The surface this nanobody covers on its target, a DUF1828 domain-containing protein from Acidobacteriota, is made up of a helix, a strand and nearby loops. It mixes nonpolar patches with polar and charged side chains.

Target sequence: MSQNFQAGDFLIFQIESGYGLLRILAVDETEDGTIWHLAAYNEMFMDIDSADAAIENFNNLTISYPHLALTNRAFESTQVARMKNEPLENEDLKAFVEWQDNLHRKVSDLSVRLLLGLR

Starting nanobody: QVQLVESGGGVVQPGRSLRLSCAASGFTDSIVLAGWYRQAPGKQRELVASIWVKDGETNYADSVKGRFTISRDNSKNTMYLQMNSLKPEDTAVYYCATLAYGDGLHRFYWGQGTQVTVSS

Here is the predicted structure of the unmutated complex.
Amino acid sequence: MSQNFQAGDFLIFQIESGYGLLRILAVDETEDGTIWHLAAYNEMFMDIDSADAAIENFNNLTISYPHLALTNRAFESTQVARMKNEPLENEDLKAFVEWQDNLHRKVSDLSVRLLLGLR
Amino acid sequence: QVQLVESGGGVVQPGRSLRLSCAASGFTDSIVLAGWYRQAPGKQRELVASIWVKDGETNYADSVKGRFTISRDNSKNTMYLQMNSLKPEDTAVYYCATLAYGDGLHRFYWGQGTQVTVSS
Repeated sequence: MSQNFQAGDFLIFQIESGYGLLRILAVDETEDGTIWHLAAYNEMFMDIDSADAAIENFNNLTISYPHLALTNRAFESTQVARMKNEPLENEDLKAFVEWQDNLHRKVSDLSVRLLLGLR
Repeated sequence: QVQLVESGGGVVQPGRSLRLSCAASGFTDSIVLAGWYRQAPGKQRELVASIWVKDGETNYADSVKGRFTISRDNSKNTMYLQMNSLKPEDTAVYYCATLAYGDGLHRFYWGQGTQVTVSS
């Protein structure tokens, strides 16, 4: 799938009981490929319309993981779809920057479903 | 395109000072965070100091607090690291880095590094 993902894009992904929600923060290009940096939200939605409505009031959403780092394989395996874009603030990027500063920068090769234990 | 070029490295005795510079080019107006990282032989790269462009908030590694100061000159698109009271443990290659917004995404960019050697 060829898409022009942007920082601040909300992304949905399918789980057994509905949809989960992510947000694009950043990308890194490494010798081993692209690393995708995302936030994951706590809320889950029965359908896409419910997710879309919740994004309209995105300040009410709660972040369960302020930063996840995924390999390109893991990102593609999550099979995300783009929703609305909202500009990011510095606060949204702090967990990603802290990851960059950490000596043990973990990157997941698992889809978000597997990484977070979702079905 | 985007380029970060460090300068000011060298060989100095313990207790002396150095000032590193990082010239940024190819960035139109989108640097969000600027910083210095270092890597000693056989060790992992570590943060030394960083500064958020918008509000000036800084962060320092514990090992350099009180000795090193990060600063920026917005008019020259240049960042600096003042390193005082240098110790042999500060010996490393020092890298300038930025988090910048471009093409709709945030990305980290890295310079090629400048060697700092502190030896008695």

All structures and outcomes here are computed predictions, with nothing measured in a lab. Residues are numbered sequentially along each chain, not by an antibody scheme.

At the start, the binder's CDR3 loop reaches from target Q6 and A7 across the strand around V27 to the helix at F96. CDR1, CDR2 and the framework also meet that helix. Each mutant is made from the working design, the best binder so far.

## Mutant 1

What happens with W to L at position 52 and F to Y at position 108?

Result: A large predicted loss. In the starting binder, W52 rests against target N90, L93, K94 and V97, and F108 against target F96 and Q100. The mutant has no reliable placement. Leucine may cover too little of the helix, but the two effects cannot be separated.

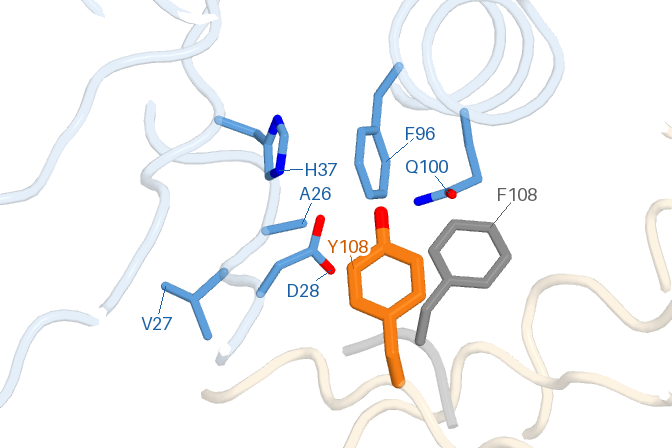
F to Y at position 108 near target F96 and Q100, with the old side chain gray, the new one orange and target residues blue. In every panel, a dashed line is a polar contact in that particular model; only those that persist from model to model count as bonds in the text.

## Mutant 2

How does the binder fare with L to F at position 99 and L to M at position 105?

Result: It is predicted to bind far worse. Binder L99 normally touches target F96, and binder L105 lies against target Q6 and V27. Both replacements are hydrophobic, yet no convincing complex forms, so shape may matter at one or both sites.

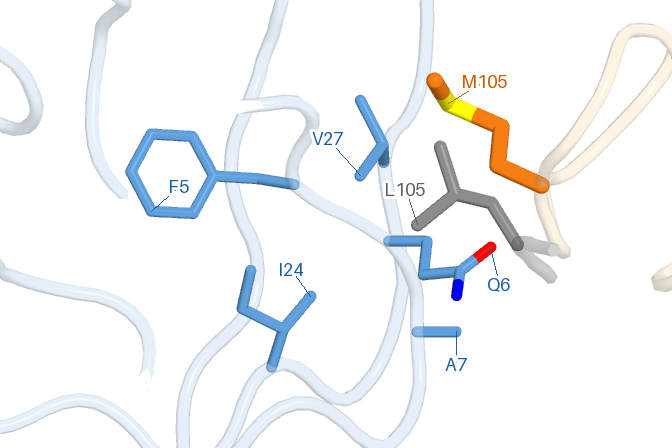
L to M at position 105, beside target Q6 and V27.

## Mutant 3

What does F to G at position 108 do?

Result: The predicted loss is large. Glycine removes the ring that meets target F96 and Q100, and the binder's position becomes uncertain. This lone substitution suggests that the ring helps anchor CDR3 to the helix.

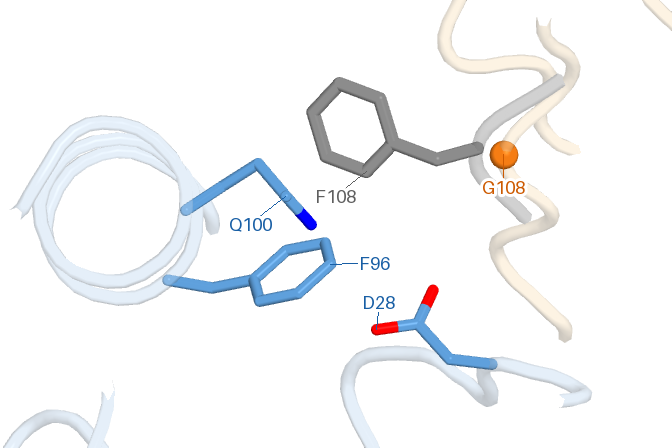
F to G at position 108, with target F96 and Q100.

## Mutant 4

What about E to D at position 57 with G to V at position 104?

Result: A large predicted loss, with no dependable structure. Aspartate shortens the side chain that forms a salt bridge with target K94. Valine restricts a backbone that hydrogen-bonds to the backbone of target A7. Either could be responsible.

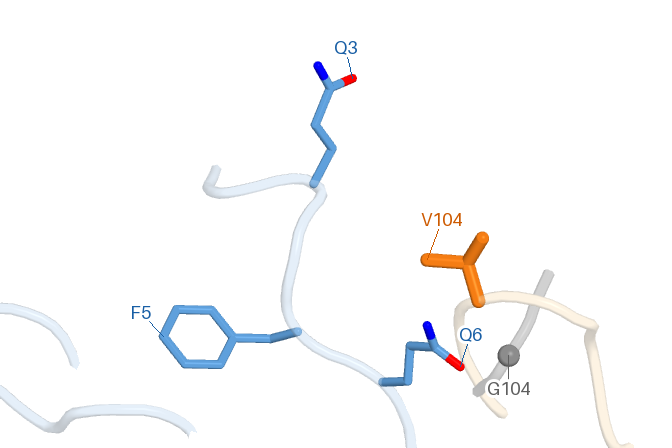
G to V at position 104, near target F5 and Q6.

## Mutant 5

What follows from F to K at position 108?

Result: The mutant is predicted to bind much worse and finds no clear seat. Flexible, charged lysine probably cannot replace a flat ring against target F96 and Q100.

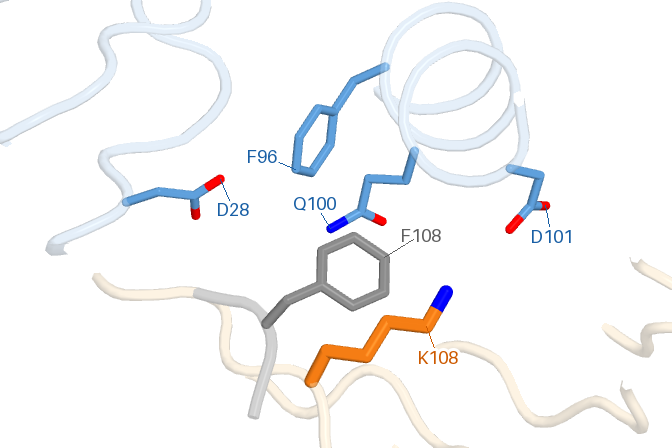
F to K at position 108, near target D28, F96 and Q100.

## Mutant 6

How do L to G at position 99 and G to D at position 104 play out?

Result: They bring a large predicted loss. The binder gives up its side chain against target F96 and adds a charge where its backbone meets target A7. No trustworthy complex shows which matters more.

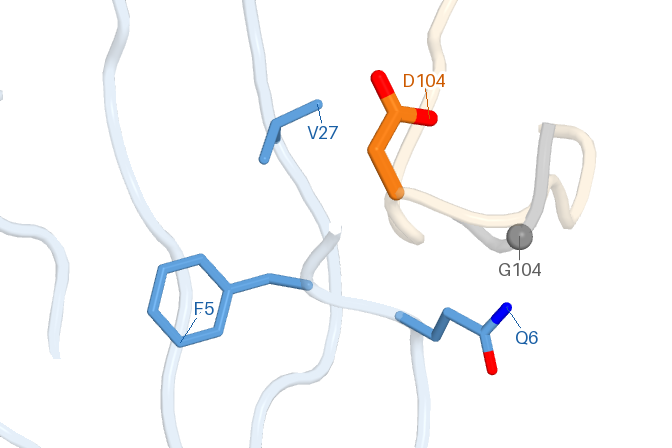
G to D at position 104, with target F5, Q6 and V27.

## Mutant 7

What comes of W to Q at position 52 and K to H at position 54?

Result: The pair is predicted to bind far worse. Binder W52's broad helix contact and K54's salt bridge to target E89 are gone. The nanobody sits differently, with its Q52 hydrogen-bonding to target R119 and its H54 lacking a steady partner. The original CDR2 plausibly helps set the orientation.

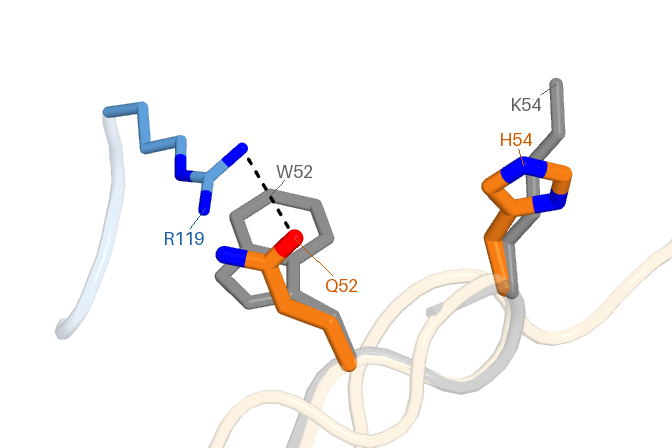
W to Q at position 52 and K to H at position 54, with target R119.

## Mutant 8

What is the effect of F to H at position 108?

Result: A large predicted loss, leaving the binding arrangement unresolved. Histidine is aromatic but smaller and more polar, which suggests that target F96 and Q100 need more nonpolar surface than it offers.

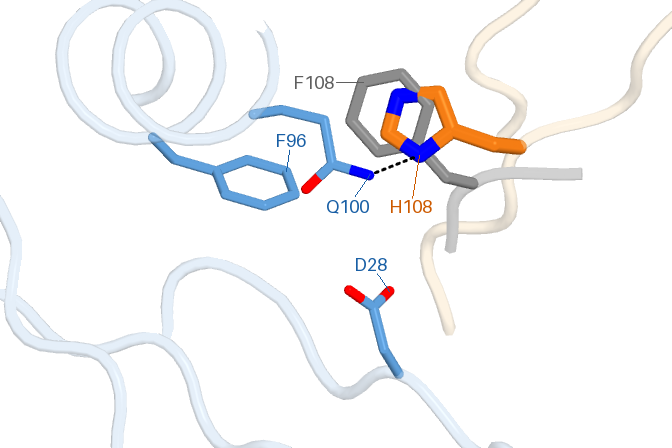
F to H at position 108, beside target F96 and Q100.

## Mutant 9

What happens with L to Y at position 105 and H to W at position 106?

Result: This mutant is predicted to bind much worse. Binder Y105 trades contact with target Q6 for a hydrogen bond to E29, and binder R107 gains a salt bridge to target D28. However, position 106 loses its hydrogen bond to target L25 and its packing against L88 and L93, while binder G104 loses its bond to target A7. These losses appear to outweigh the additions.

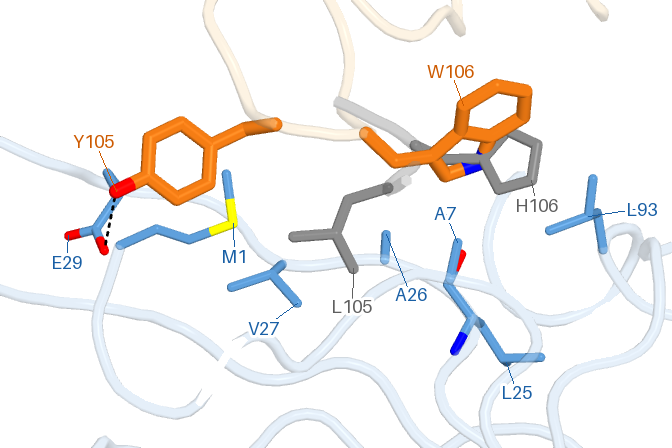
H to W at position 106 and L to Y at position 105, near target A7, A26, V27 and E29.

## Mutant 10

What does L to N at position 105 do?

Result: It gives a large predicted gain and becomes the working design. Where leucine lies against target Q6 and V27, asparagine keeps the V27 contact and hydrogen-bonds to that residue's backbone. An amide suits exposed strand backbone, which may explain the gain, even though binder H106 loses its own hold on target A26 and V27 and binder L99 eases away from target F96.

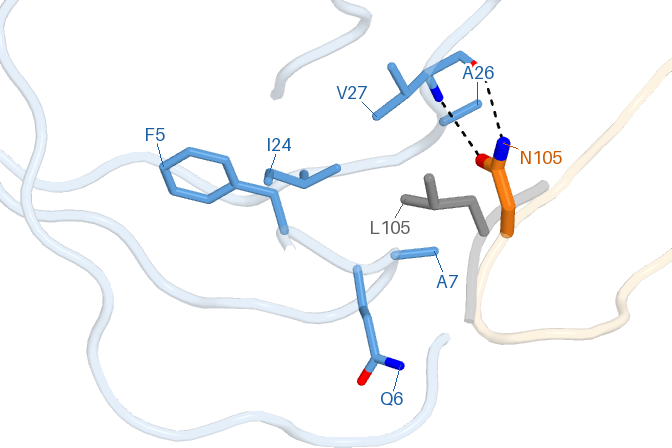
L to N at position 105, beside target Q6 and V27.

## Mutant 11

What about L to N at position 99, G to D at position 104, N to D at position 105 and F to Q at position 108?

Result: A large predicted loss, with no credible placement. Binder L99 only grazes the helix beforehand, but the ring against target F96 disappears, and acidic side chains arrive where the loop meets target A7 and V27. Given the earlier single substitutions, losing the ring could be enough.

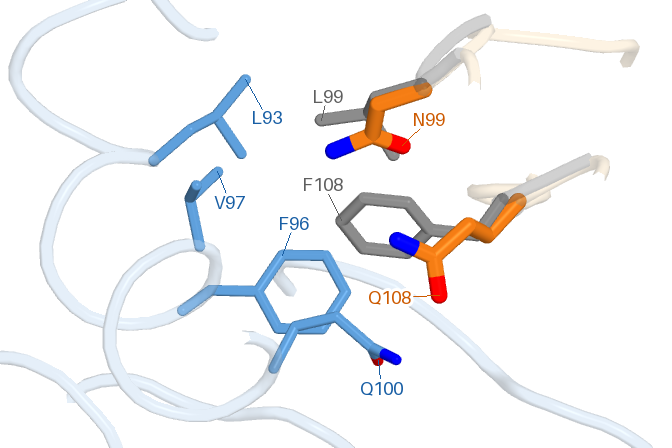
F to Q at position 108 and L to N at position 99, near target L93, F96 and Q100.

## Mutant 12

How does the binder fare with G to Y at position 104 and H to Y at position 106?

Result: It is predicted to bind better, and both substitutions carry forward. Binder Y104 keeps the backbone bond to target A7 and adds contact with Q6. Binder Y106 gives up the bond to target L25 but holds L88 and L93 and reaches A7. Extra packing from either ring may account for the gain.

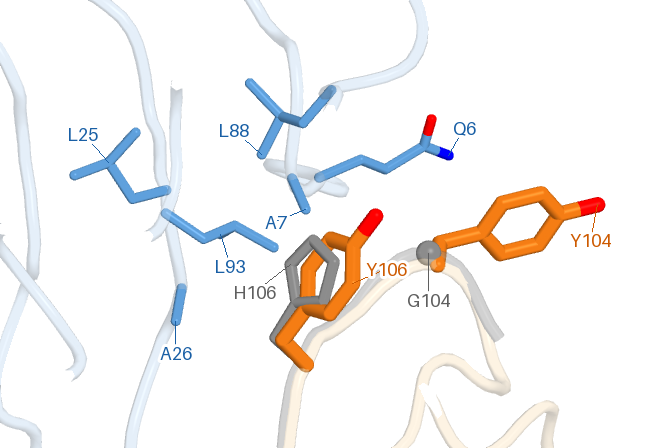
H to Y at position 106 and G to Y at position 104, with target Q6, A7, L88 and L93.

## Mutant 13

What comes of L to V at position 33, Y to I at position 104, N to F at position 105 and Y to M at position 106?

Result: The predicted loss is large. The nanobody relocates, with its residue 33 leaving target V97 and its residues 104 to 106 settling around target E43 to M46. This more hydrophobic loop may match the original site less specifically.

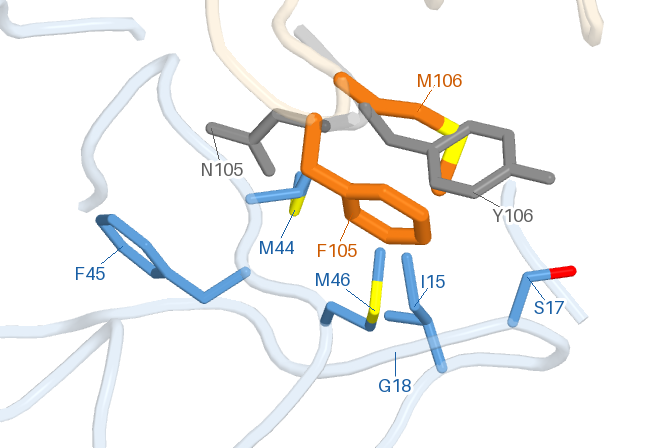
Y to M at position 106 and N to F at position 105, near target M44, F45 and M46.

## Mutant 14

What follows from V to H at position 32, Y to W at position 101, Y to T at position 104 and F to S at position 108?

Result: The mutant is predicted to bind far worse and cannot be placed reliably. Beforehand, binder V32 and Y101 merely brush the target, whereas Y104 and F108 lean on target Q6 and F96 respectively. Serine at 108 is a likely contributor, though it is not isolated.

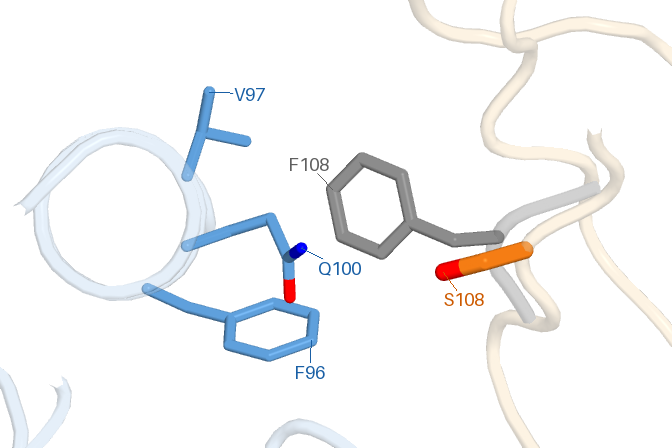
F to S at position 108, with target F96, V97 and Q100.

## Mutant 15

What is the effect of Y to M at position 106 alone?

Result: A predicted loss. Methionine touches target A26 and restores a backbone bond to V27, but leaves A7, L88 and L93. Binder L99 regains target F96, while binder N105 loses its hydrogen bond to target V27. Part of the cost may therefore arise at the neighbouring residue.

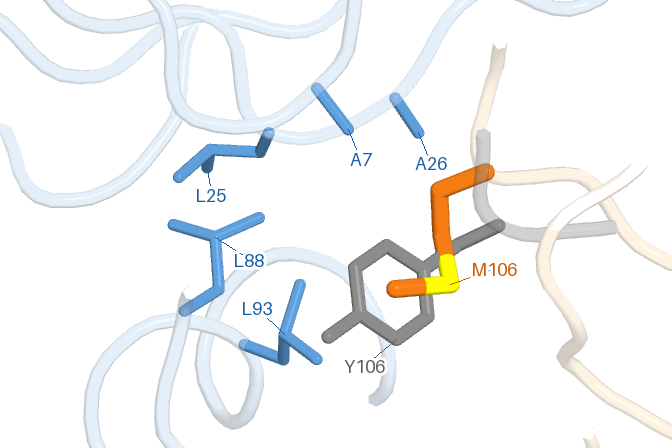
Y to M at position 106, among target A7, A26, L88 and L93.

## Mutant 16

How do Y to G at position 104, N to L at position 105, Y to L at position 106 and F to Y at position 108 play out?

Result: They bring a predicted gain, making this the working design. Binder G104 keeps the backbone bond to target A7, and L105 exchanges asparagine's hydrogen bond for packing across target F5, Q6 and V27. Binder L106 fits against target A7, A26 and L93 and pairs backbones with V27, while binder Y108 retains target F96 and Q100.

Binder L99, Y101 and R107 also gain contacts, though W52 loses target K94. The loop seems to fit better as a whole, and no single substitution can take the credit.

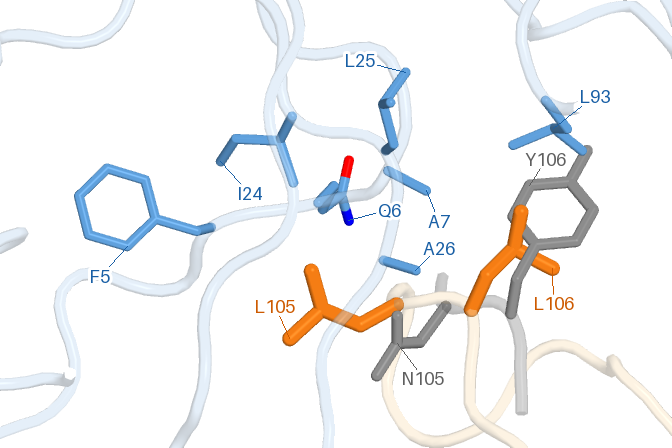
Y to L at position 106 and N to L at position 105, near target F5, Q6, A7, A26 and L93.

## Mutant 17

What happens with L to I at position 33, L to F at position 99, L to S at position 105 and Y to Q at position 108?

Result: A large predicted loss, with no well-defined complex. The first two reshape side chains facing target V97 and F96. The others put smaller polar groups where the binder covers target F5, V27 and F96, probably sacrificing nonpolar packing.

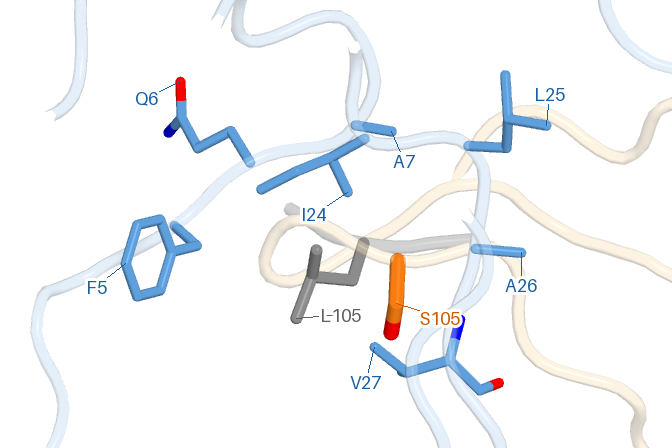
L to S at position 105, beside target F5, Q6 and V27.

## Mutant 18

What about W to H at position 52, K to H at position 54, G to Q at position 104 and L to F at position 106?

Result: This combination is predicted to bind much worse, and its placement is uncertain. It alters CDR2's contacts with the target helix and E89 along with CDR3's around target A7 and A26. Mutant 7 makes CDR2 a plausible cause, without proving it.

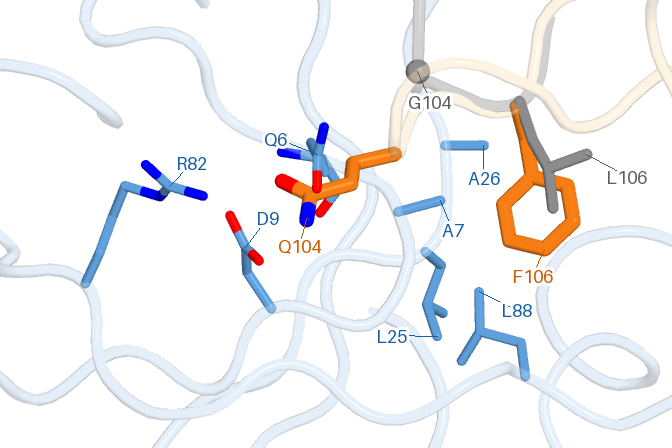
L to F at position 106 and G to Q at position 104, near target Q6, A7, A26 and L88.

## Which design comes out best?

Mutant 16 does, and it is predicted to bind far better than the start. Its only net substitutions are H to L at position 106 and F to Y at position 108.

Final sequence: QVQLVESGGGVVQPGRSLRLSCAASGFTDSIVLAGWYRQAPGKQRELVASIWVKDGETNYADSVKGRFTISRDNSKNTMYLQMNSLKPEDTAVYYCATLAYGDGLLRYYWGQGTQVTVSS

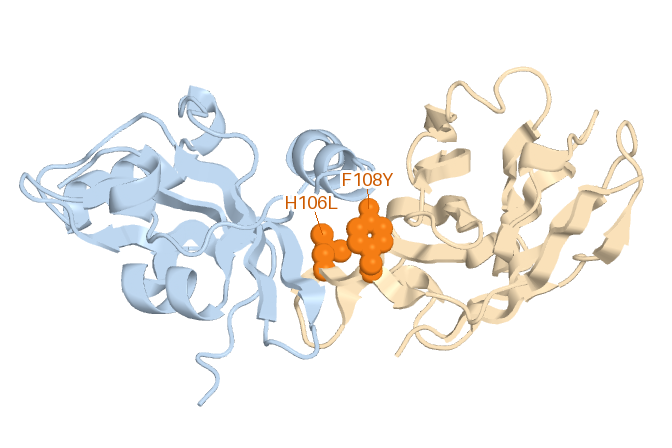
The whole final complex, with the target pale blue, the binder pale orange and side chains that differ from the start as orange spheres.

## What does this target want from a binder?

Most clearly, the predictions favor phenylalanine or tyrosine at binder position 108, against target F96 and Q100. At binder position 106 they favor leucine or tyrosine spanning target A7 and L93. Position 105 can meet target V27 through asparagine's hydrogen bond or leucine's packing, apparently depending on its neighbours. Position 104 accepts glycine or tyrosine, both bonding through the backbone to target A7.

Every working design also keeps binder W52 and L33 on the helix, leucine at 99, and salt bridges from binder K54, E57 and R107 to target E89, K94 and E29 respectively, though none of these is tested alone.

The predictions argue against glycine, lysine or histidine at binder position 108, methionine in place of tyrosine at 106, and replacing W52 and K54 together.